A cysteine, set in a strand among valines and polar side chains, marked the site we'll be looking at. It belonged to our target, a DUF6968 domain-containing protein from Halomonas.

Here was the target: MDPISTSYTETIASRVFDAVFDGSRQQIRLEIGQPIQDVETVGGTDWRCPVRLLINESQVYIQNACGVDSYQALALAINQLSGFALHRAASGCQILEFLGQSIKIESLLQITHQGTAPDVLTGVGVLNDYKNS

And here was the starting design, an 88-residue helical minibinder: NEEARRRRRRLRAIARRIFEVDSLFDLSEETLEELLDDALFLLDVLEEDPDALDDDDDDDINVEAFQGFLQAFAQALRNQIWEIRRRR

This is the structural model for those sequences.
């Protein structure tokens, strides 16, 4: 069985932040690619939704969210994977801005992690249910 | 005391290992499960003691931001583990 592809697709959504690291201004761009059905499983072909991160227009990170259909892959890319990527990229910045407004790094998950995914809500031992109990 | 300082150093090493993960794509299911256990462990520690990772040399650890990161990381790990199991 071939490895899950790491190729990016066509961007369907993006979000841009401005950050200051050690006095240096950088643009952080999150891009979400069109979901694609190319993840082979024993029972069929799953979907992946690539998420990439660019700093000053250079791709520095790419990863896939996977799902049984394009809806699930896209939802997981937006609600889970994007938060992980952004939070890591913004770690250690002195200033973080979105739409010209200063934002707190601890709010990144809330900004990009909206909605639900089956694994998060179905009791697969999801962290939010664990921490909220 | 020395015990608390050794514990803090161990906890910070775990956190650094998590921050150094570049991609979930190439990791084995076993490695992903270990990272998930580490992330959940750190979340439990921080809930009991928000200052557990603090160090005089690294002032102003933003615990809420780190907790948010660990939550997002754990969710991404679960998705990757789930997909690996579907491909098995």
């Amino acid at each position: 069985m071939d490895p899950i592809s790491t190729s990016y697709t066509e961007t369907i959504a993006s979000r841009v932040f401005d950050a200051v690291f050690d006095g240096s201004r950088q643009q952080i761009r999150l891009e979400i690619g069109q979901p694609i059905q190319d993840v082979e499983t024993v029972g069929g072909t799953d979907w992946r939704c690539p998420v990439r991160l660019l700093i000053n227009e250079s791709q520095v990170y790419i990863q896939n969210a996977c799902g049984v259909d394009s809806y699930q892959a896209l939802a997981l890319a937006i609600n889970q994977l994007s938060g992980f990527a952004l939070h890591r990229a913004a770690s250690g910045c002195q200033i973080l801005e979105f739409l010209g407004q200063s934002i707190k790094i601890e709010s990144l998950l809330q900004i990009t992690h909206q909605g639900t995914a089956p694994d998060v809500l179905t009791g697969v031992g999801v962290l939010n249910d664990y921490k909220n109990s | 005391n020395e015990e608390a300082r050794r514990r803090r150093r161990r906890l910070r090493a775990i956190a650094r290992r998590i921050f150094e993960v570049d991609s979930l794509f190439d990791l084995s299911e076993e490695t992903l499960e270990e990272l998930l256990d580490d992330a959940l462990f750190l979340l439990d520690v921080l809930e009991e003691d928000p200052d557990a990772l603090d160090d005089d040399d690294d002032d102003d650890i933003n615990v809420e931001a780190f907790q948010g990161f660990l939550q997002a990381f754990a969710q991404a790990l679960r998705n990757q583990i789930w997909e690996i199991r579907r491909r098995r």

Every structure and binding effect here was computed, and nothing was measured.

The binder laid its third helix along the target, with further contacts from the end of its first helix and the following loop. Each variant was built on, and compared with, the best design so far, which I'll call the working design.

## Variant 1: F25D/A72G

Consider F25D/A72G: it lowered predicted affinity relative to the starting design. The binder's loop residue Phe25 had rested against target Thr6 and Gln63, and its third-helix Ala72 against target Phe84. The variant could not be placed reliably. Trading a ring for a charge may have cost packing, or glycine may have loosened the helix.

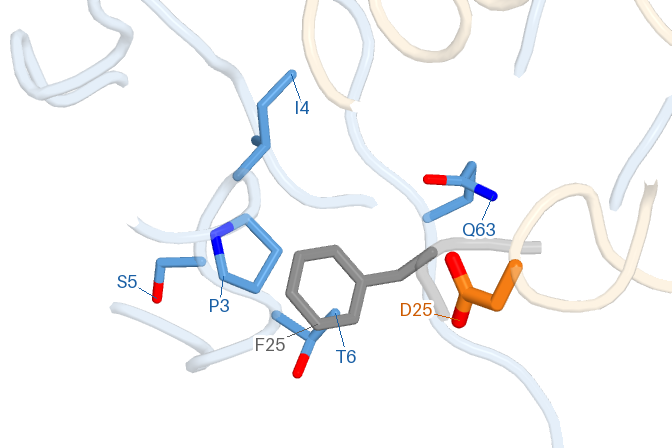
F25D near target Thr6 and Gln63, with the old side chain gray, the new one orange and target residues blue. Throughout, dashed lines are the polar contacts of just the one model drawn; the description keeps to bonds found in a majority of the models.

## Variant 2: L24V/R87V

The L24V/R87V variant's affinity was estimated to be lower than the working design's. In the binder's loop, Leu24 had made a backbone hydrogen bond with target Gln63. Binder Arg87, ending the third helix, had lain against target Met1, Ile4 and Thr41 and hydrogen-bonded to the backbone of Asp2 and Glu40. No dependable pose emerged, but valine's side chain could not donate those bonds.

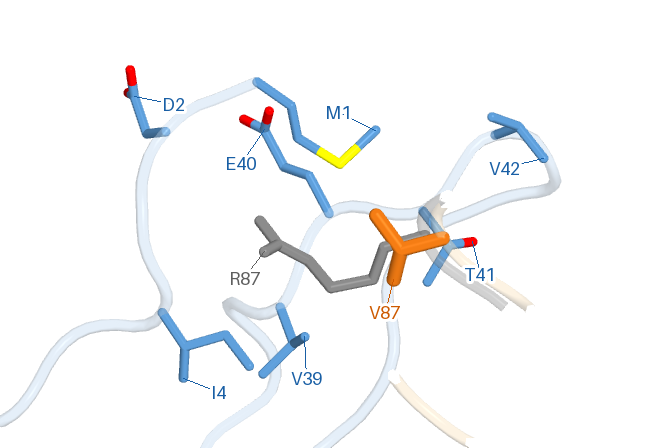
R87V, laid onto the earlier pose, with target Met1, Asp2, Ile4, Glu40 and Thr41.

## Variant 3: F19V/E47A

When introduced into this binder, F19V/E47A impaired predicted binding. The binder's first-helix Phe19 had made a backbone hydrogen bond with target Arg88, while its second-helix Glu47 had no lasting contact. The variant's placement was uncertain, and since valine keeps the backbone, those contacts didn't explain the loss.

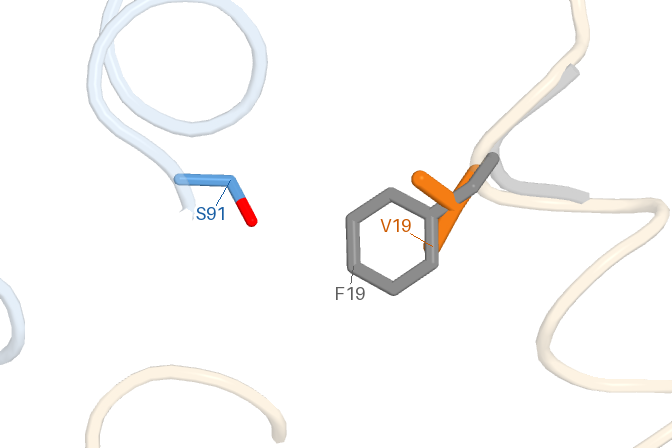
F19V, laid onto the earlier pose, with target Ser91.

## Variant 4: E64K/R87V

For E64K/R87V, the modelled interface was worse than the working design's. Binder Glu64, in the third helix, had only grazed target Glu106, so lysine offered an opposite charge. Yet no convincing complex formed, perhaps because any attraction was outweighed by losing the binder's Arg87.

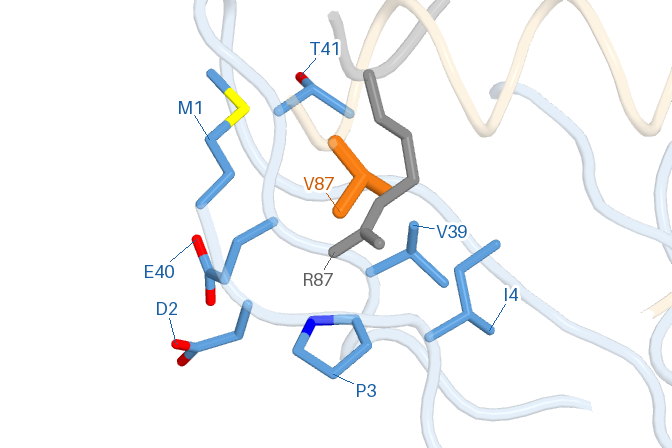
R87V beside target Met1, Asp2, Ile4, Glu40 and Thr41.

## Variant 5: D44I/E83R

With D44I/E83R, computed binding worsened. The binder's second-helix Asp44 had no regular partner. Its third-helix Glu83 had sat against target Val39, Cys66 and the like-charged Asp46. You might expect arginine to relieve that repulsion, but the pose became uncertain. It may have been too long, or isoleucine may have disturbed the binder itself.

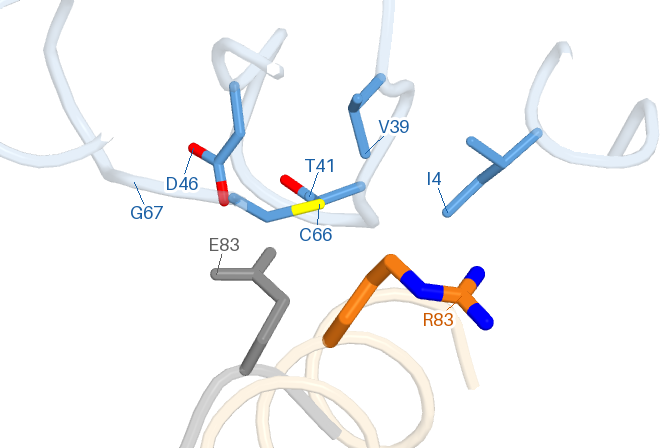
E83R among target Val39, Asp46 and Cys66.

## Variant 6: D22V/F69Y

Now take D22V/F69Y: predicted affinity rose greatly. In the binder's loop, Asp22 had formed a salt bridge with target Arg88, whereas Val22 brushed target Val60, Tyr61 and Ile62. In its third helix, Phe69 had met target Phe84, His87 and Arg88, whereas Tyr69 lay over Gly83, Leu86 and His87.

The whole binder shifted. Its Phe19 gained target His87 and Ala90, and its Phe25 gained Ile62, while its Phe73 and Gln75 left target Phe84 and Gln80. Plausibly valine suited the hydrophobic strand residues, and the target's glycine left room for a ring. Neither change could be credited alone, and both entered the working design.

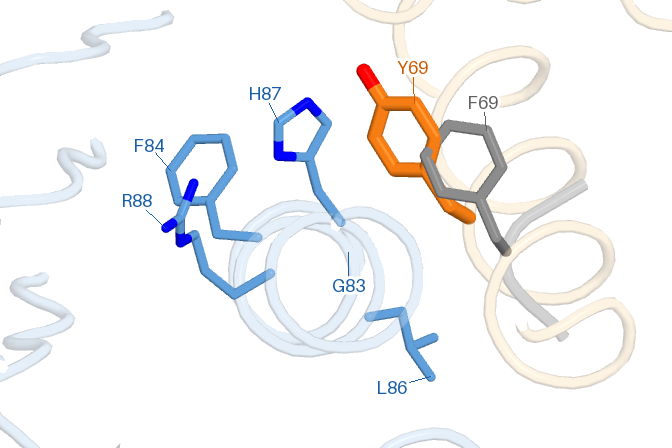
F69Y with target Gly83, Phe84, Leu86, His87 and Arg88.

## Variant 7: S23D/Q67R

The affinity of S23D/Q67R was estimated to be far below the new working design's. Binder loop position 23 skimmed target Tyr61 and Ile62 before and after, and third-helix position 67 had no stable contact either way. But the pose moved, and binder Phe19 and Phe25 lost their recent gains while Phe73 and Gln75 recovered their old partners. That suggested a slide toward the starting arrangement.

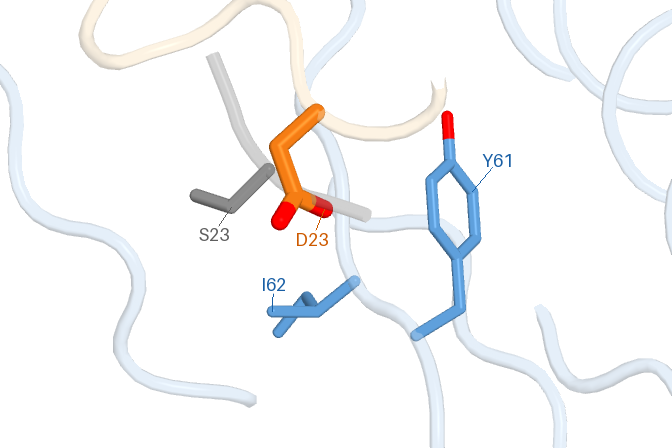
S23D beside target Tyr61 and Ile62.

## Variant 8: F25E/N79H

Introducing F25E/N79H severely impaired predicted binding. Binder Phe25 had nestled among target Thr6, Ile62, Gln63 and Asn64, and the binder's third-helix Asn79 had hydrogen-bonded to the backbone of our cysteine, target Cys66. No trustworthy pose remained. Glutamate probably replaced the ring poorly, and the bulkier histidine may have missed that bond.

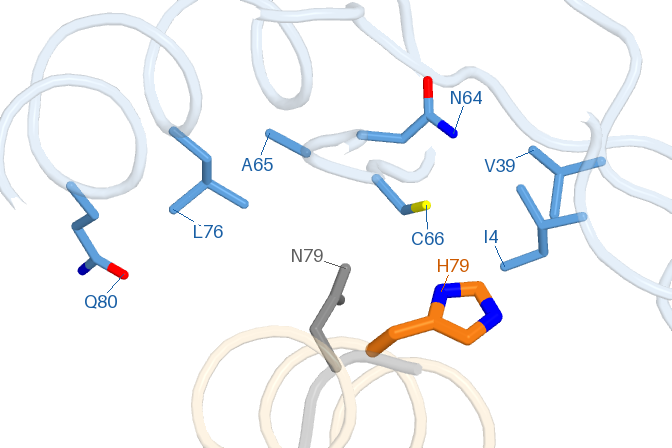
N79H near target Asn64, Ala65, Cys66 and Gln80.

## Variant 9: A72T/E83Y

The predicted interface for A72T/E83Y was poorer than the working design's. Binder Ala72 had scarcely reached target Asn79 and Gly83, while Thr72 pressed against Gly83 and Thr112. Binder Tyr83 kept glutamate's neighbours and added hydrogen bonds to target Asp46 and the Gly67 backbone. However, binder Trp82 lost target Gly67 and Val68, and binder Leu24 lost its bond with Gln63. The local gains apparently cost more elsewhere.

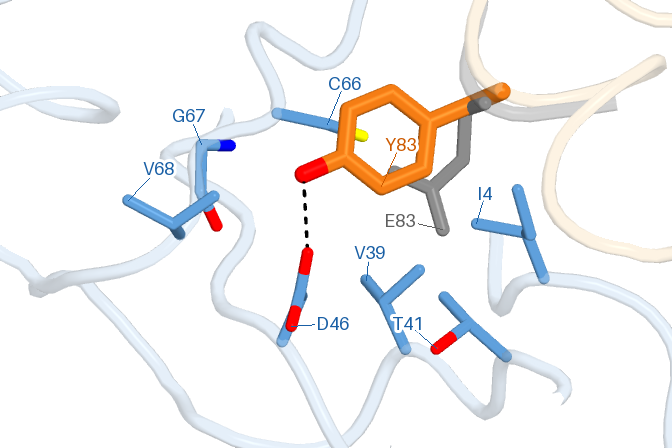
E83Y with target Val39, Thr41, Asp46, Cys66 and Gly67.

## Variant 10: E64K/R87M

Next came E64K/R87M, and computed binding worsened sharply. Binder Glu64 had leaned on target Leu109, close to the like-charged Glu106. Methionine at binder position 87 kept much of arginine's reach but could not donate its hydrogen bonds to the target backbone. That might explain the unresolved pose, though lysine could have contributed.

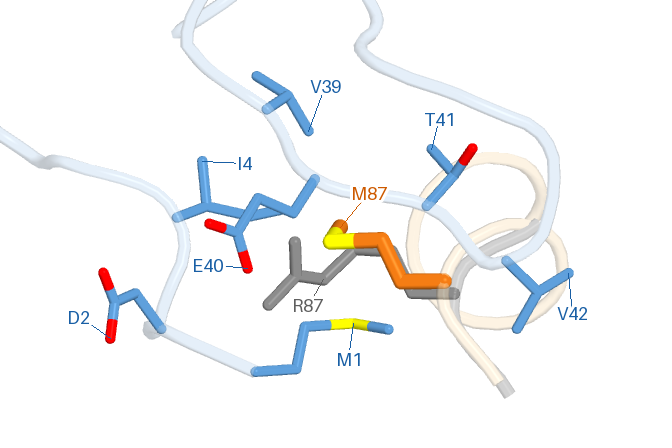
R87M, laid onto the earlier pose, with target Met1, Asp2, Ile4 and Glu40.

## Variant 11: F25Y/R86L

Consider F25Y/R86L, which greatly lowered predicted affinity. The binder's third-helix Arg86 had touched target Thr41, paired backbones with Val42 and formed a salt bridge with Asp46. Leucine removed that charge, possibly leaving binder Glu83 and target Asp46 uncompensated, while tyrosine's hydroxyl may have crowded the niche of binder Phe25. There was no reliable pose to check either idea.

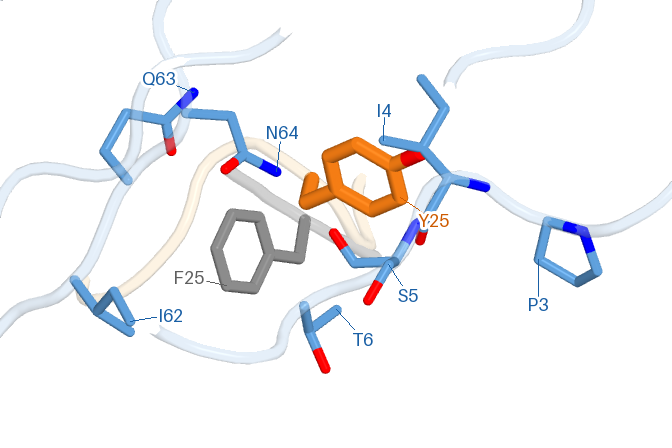
F25Y, laid onto the earlier pose, with target Thr6, Ile62, Gln63 and Asn64.

## Variant 12: A65M/Y69S

The A65M/Y69S variant's estimated affinity fell far below the working design's. The binder's third-helix Ala65 had fitted against target Ala89, Ala90 and Ile105, where methionine was perhaps too large. Serine removed the binder ring that had covered target Gly83, Leu86 and His87. Either could explain why no clear binding position was found.

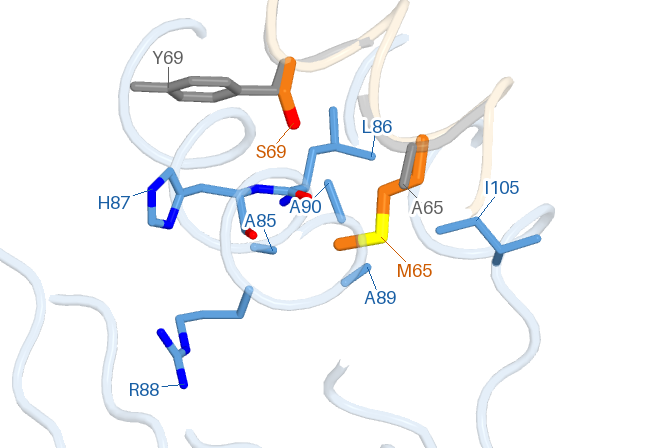
A65M/Y69S, laid onto the earlier pose, with target Leu86, His87, Ala89, Ala90 and Ile105.

## Variant 13: N79H/R87H

Placed in this binder, N79H/R87H badly impaired predicted binding. Both original side chains had hydrogen-bonded to target backbone, Asn79 at Cys66 and Arg87 at Asp2 and Glu40. The complex was left ill-defined. Histidine can form hydrogen bonds too, but its rigid ring presumably offered the wrong reach or angle at one site or both.

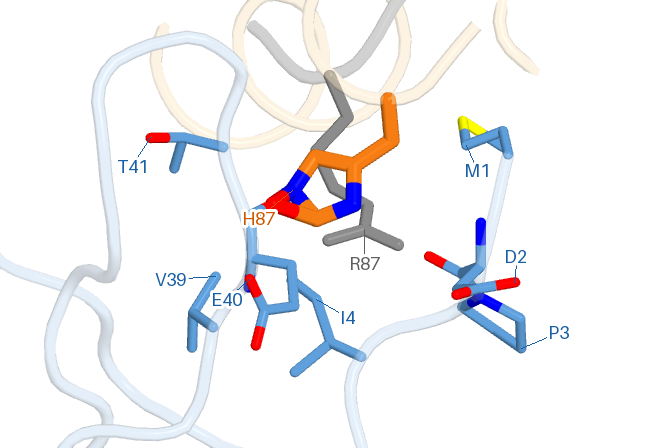
R87H near target Met1, Asp2, Ile4 and Glu40.

## Variant 14: R78Y/W82Y

For R78Y/W82Y, the modelled interface was worse than the working design's. In the binder's third helix, Arg78 had lacked a steady partner, whereas Tyr78 reached target Val126 and Tyr130. Binder Leu36 and Leu40 also met that tail. But binder Tyr82 lost tryptophan's hold on target Cys66, Gly67 and Val68, and binder Leu24 lost its backbone bond. The tail seemed a poor exchange for a broad ring over the cysteine.

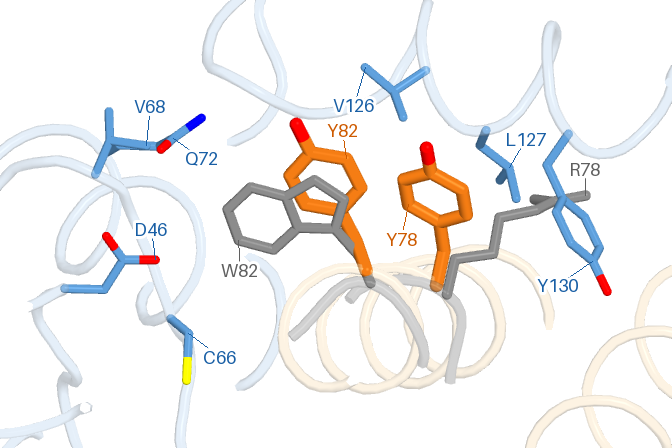
R78Y/W82Y with target Cys66, Val68, Val126 and Tyr130.

## Variant 15: F19G/F66M

With F19G/F66M, computed binding became much worse. Binder Phe19 had rested on target His87 and Ala90, and the binder's third-helix Phe66 on that same alanine. Without the two rings, no credible pose appeared. Lost packing was a plausible cause, as was glycine fraying the first helix.

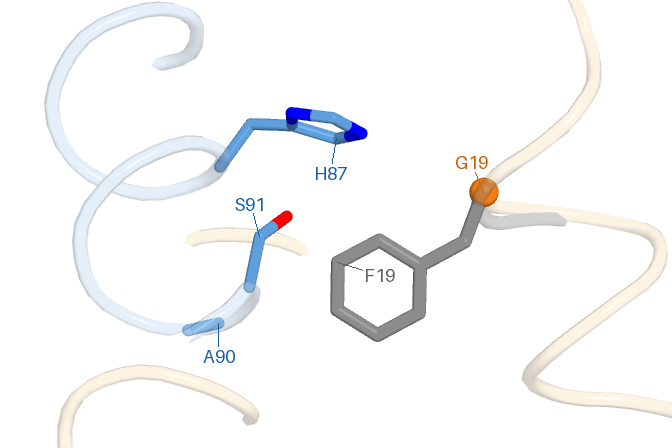
F19G, laid onto the earlier pose, with target His87, Ala90 and Ser91.

## Variant 16: F19S/L24T

Take F19S/L24T: predicted affinity was lowered. Binder Thr24 hydrogen-bonded to target Gln63, though without leucine's packing. Binder Ser19 merely grazed target His87, giving up phenylalanine's packing and backbone bond. Binder Glu64 and Ala65 also lost target Leu109 and Ala89, respectively, so serine may have been too small to support this end of the interface.

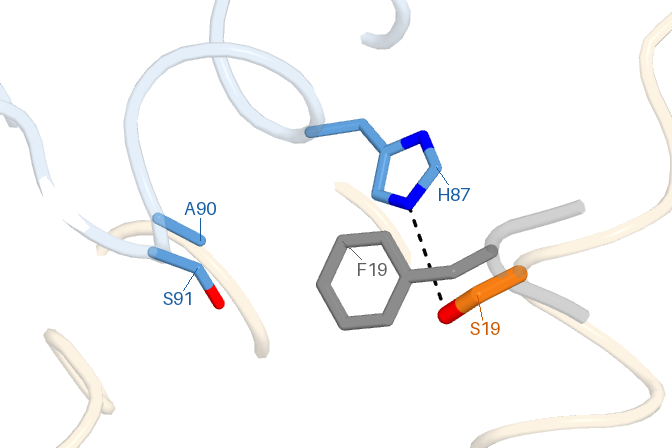
F19S beside target His87, Ala90 and Ser91.

## Variant 17: R12N/F19L

The R12N/F19L variant's affinity was estimated to be higher than the working design's. The binder's first-helix position 12 made no persistent contact before or after. Its Leu19 gave up target Ala90 but kept the packing and backbone bond with His87. Binder Asn62 gained a backbone-to-backbone bond with Ala90, while binder Leu24 lost its bond with target Gln63.

Leucine perhaps supplied enough bulk while letting the neighbouring loop settle, although an indirect effect of R12N remained possible. Both changes joined the working design.

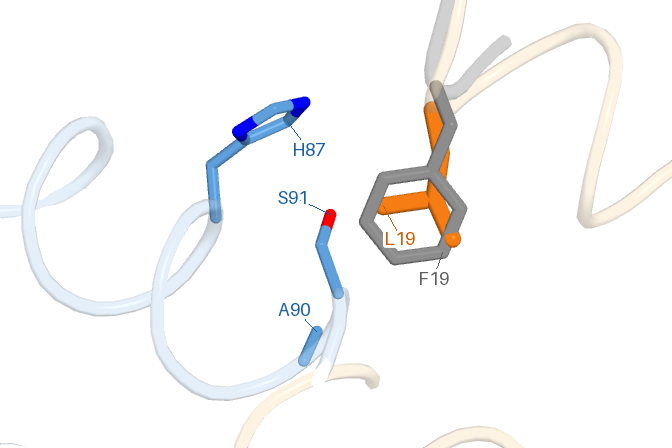
F19L beside target His87, Ala90 and Ser91.

## Variant 18: F25E/A72I

Introducing F25E/A72I strongly impaired predicted binding. Binder Phe25 had again been seated against target Thr6 and Ile62 through Asn64, while binder Ala72 lightly touched target Asn79 and Gly83. The variant had no well-supported pose. Charge may have spoiled the ring's site, or isoleucine may have wedged the helices apart.

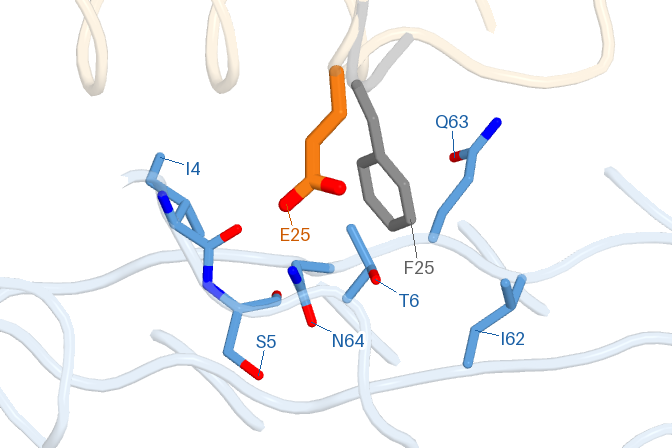
F25E, laid onto the earlier pose, with target Thr6, Ile62, Gln63 and Asn64.

## Variant 19: S23D/R88Q

The computed interface for S23D/R88Q was far worse than the working design's. Binder Ser23 had only skimmed target Tyr61, and the binder's terminal Arg88 target Val42. Such faint contacts didn't explain why the pose became unreliable, though both variants carrying S23D fared badly, casting suspicion on the aspartate.

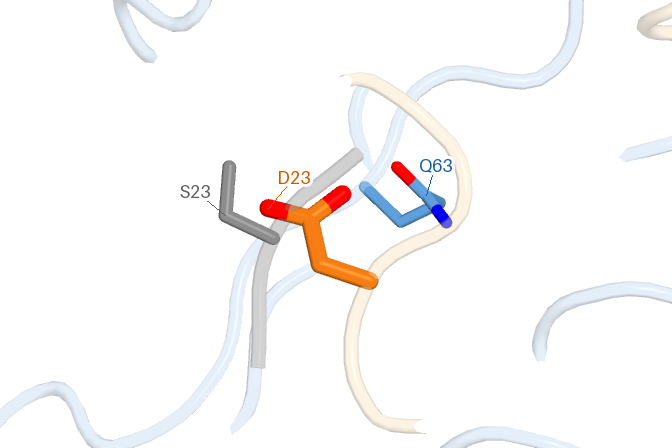
S23D with target Gln63.

## The overall best design

The best design carried R12N/F19L/D22V/F69Y. It was predicted to bind far better than the start, with a confidently modelled interface.

Here was its sequence: NEEARRRRRRLNAIARRILEVVSLFDLSEETLEELLDDALFLLDVLEEDPDALDDDDDDDINVEAFQGYLQAFAQALRNQIWEIRRRR

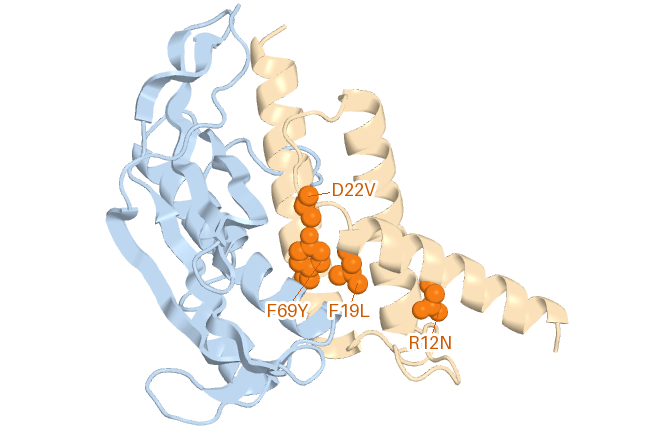
The final complex, with the target pale blue, the binder pale orange and the side chains changed by R12N/F19L/D22V/F69Y as orange spheres.

So what did this target want? The changes came in pairs, so preferences at single positions remained inferences. Along the target helix bearing His87, the predictions favored a binder with leucine at 19, tyrosine at 69, phenylalanine at 66 and small alanines at 65 and 72. Against the target strand from Tyr61 to Asn64, they favored a hydrophobic binder loop, with valine at 22 and phenylalanine at 25.

Around the target's Cys66, they favored the binder's hydrogen-bonding Asn79 and broad Trp82, and neither replacement of its Glu83 came out ahead, despite the nearby like charge. Beyond these, they favored binder arginines at 86, for target Asp46, and at 87, for the target backbone. They argued against acids at binder positions 23 and 25, against side chains smaller than leucine at 19, against replacing either arginine, and against buying new contacts at the cost of the tryptophan's place over the cysteine.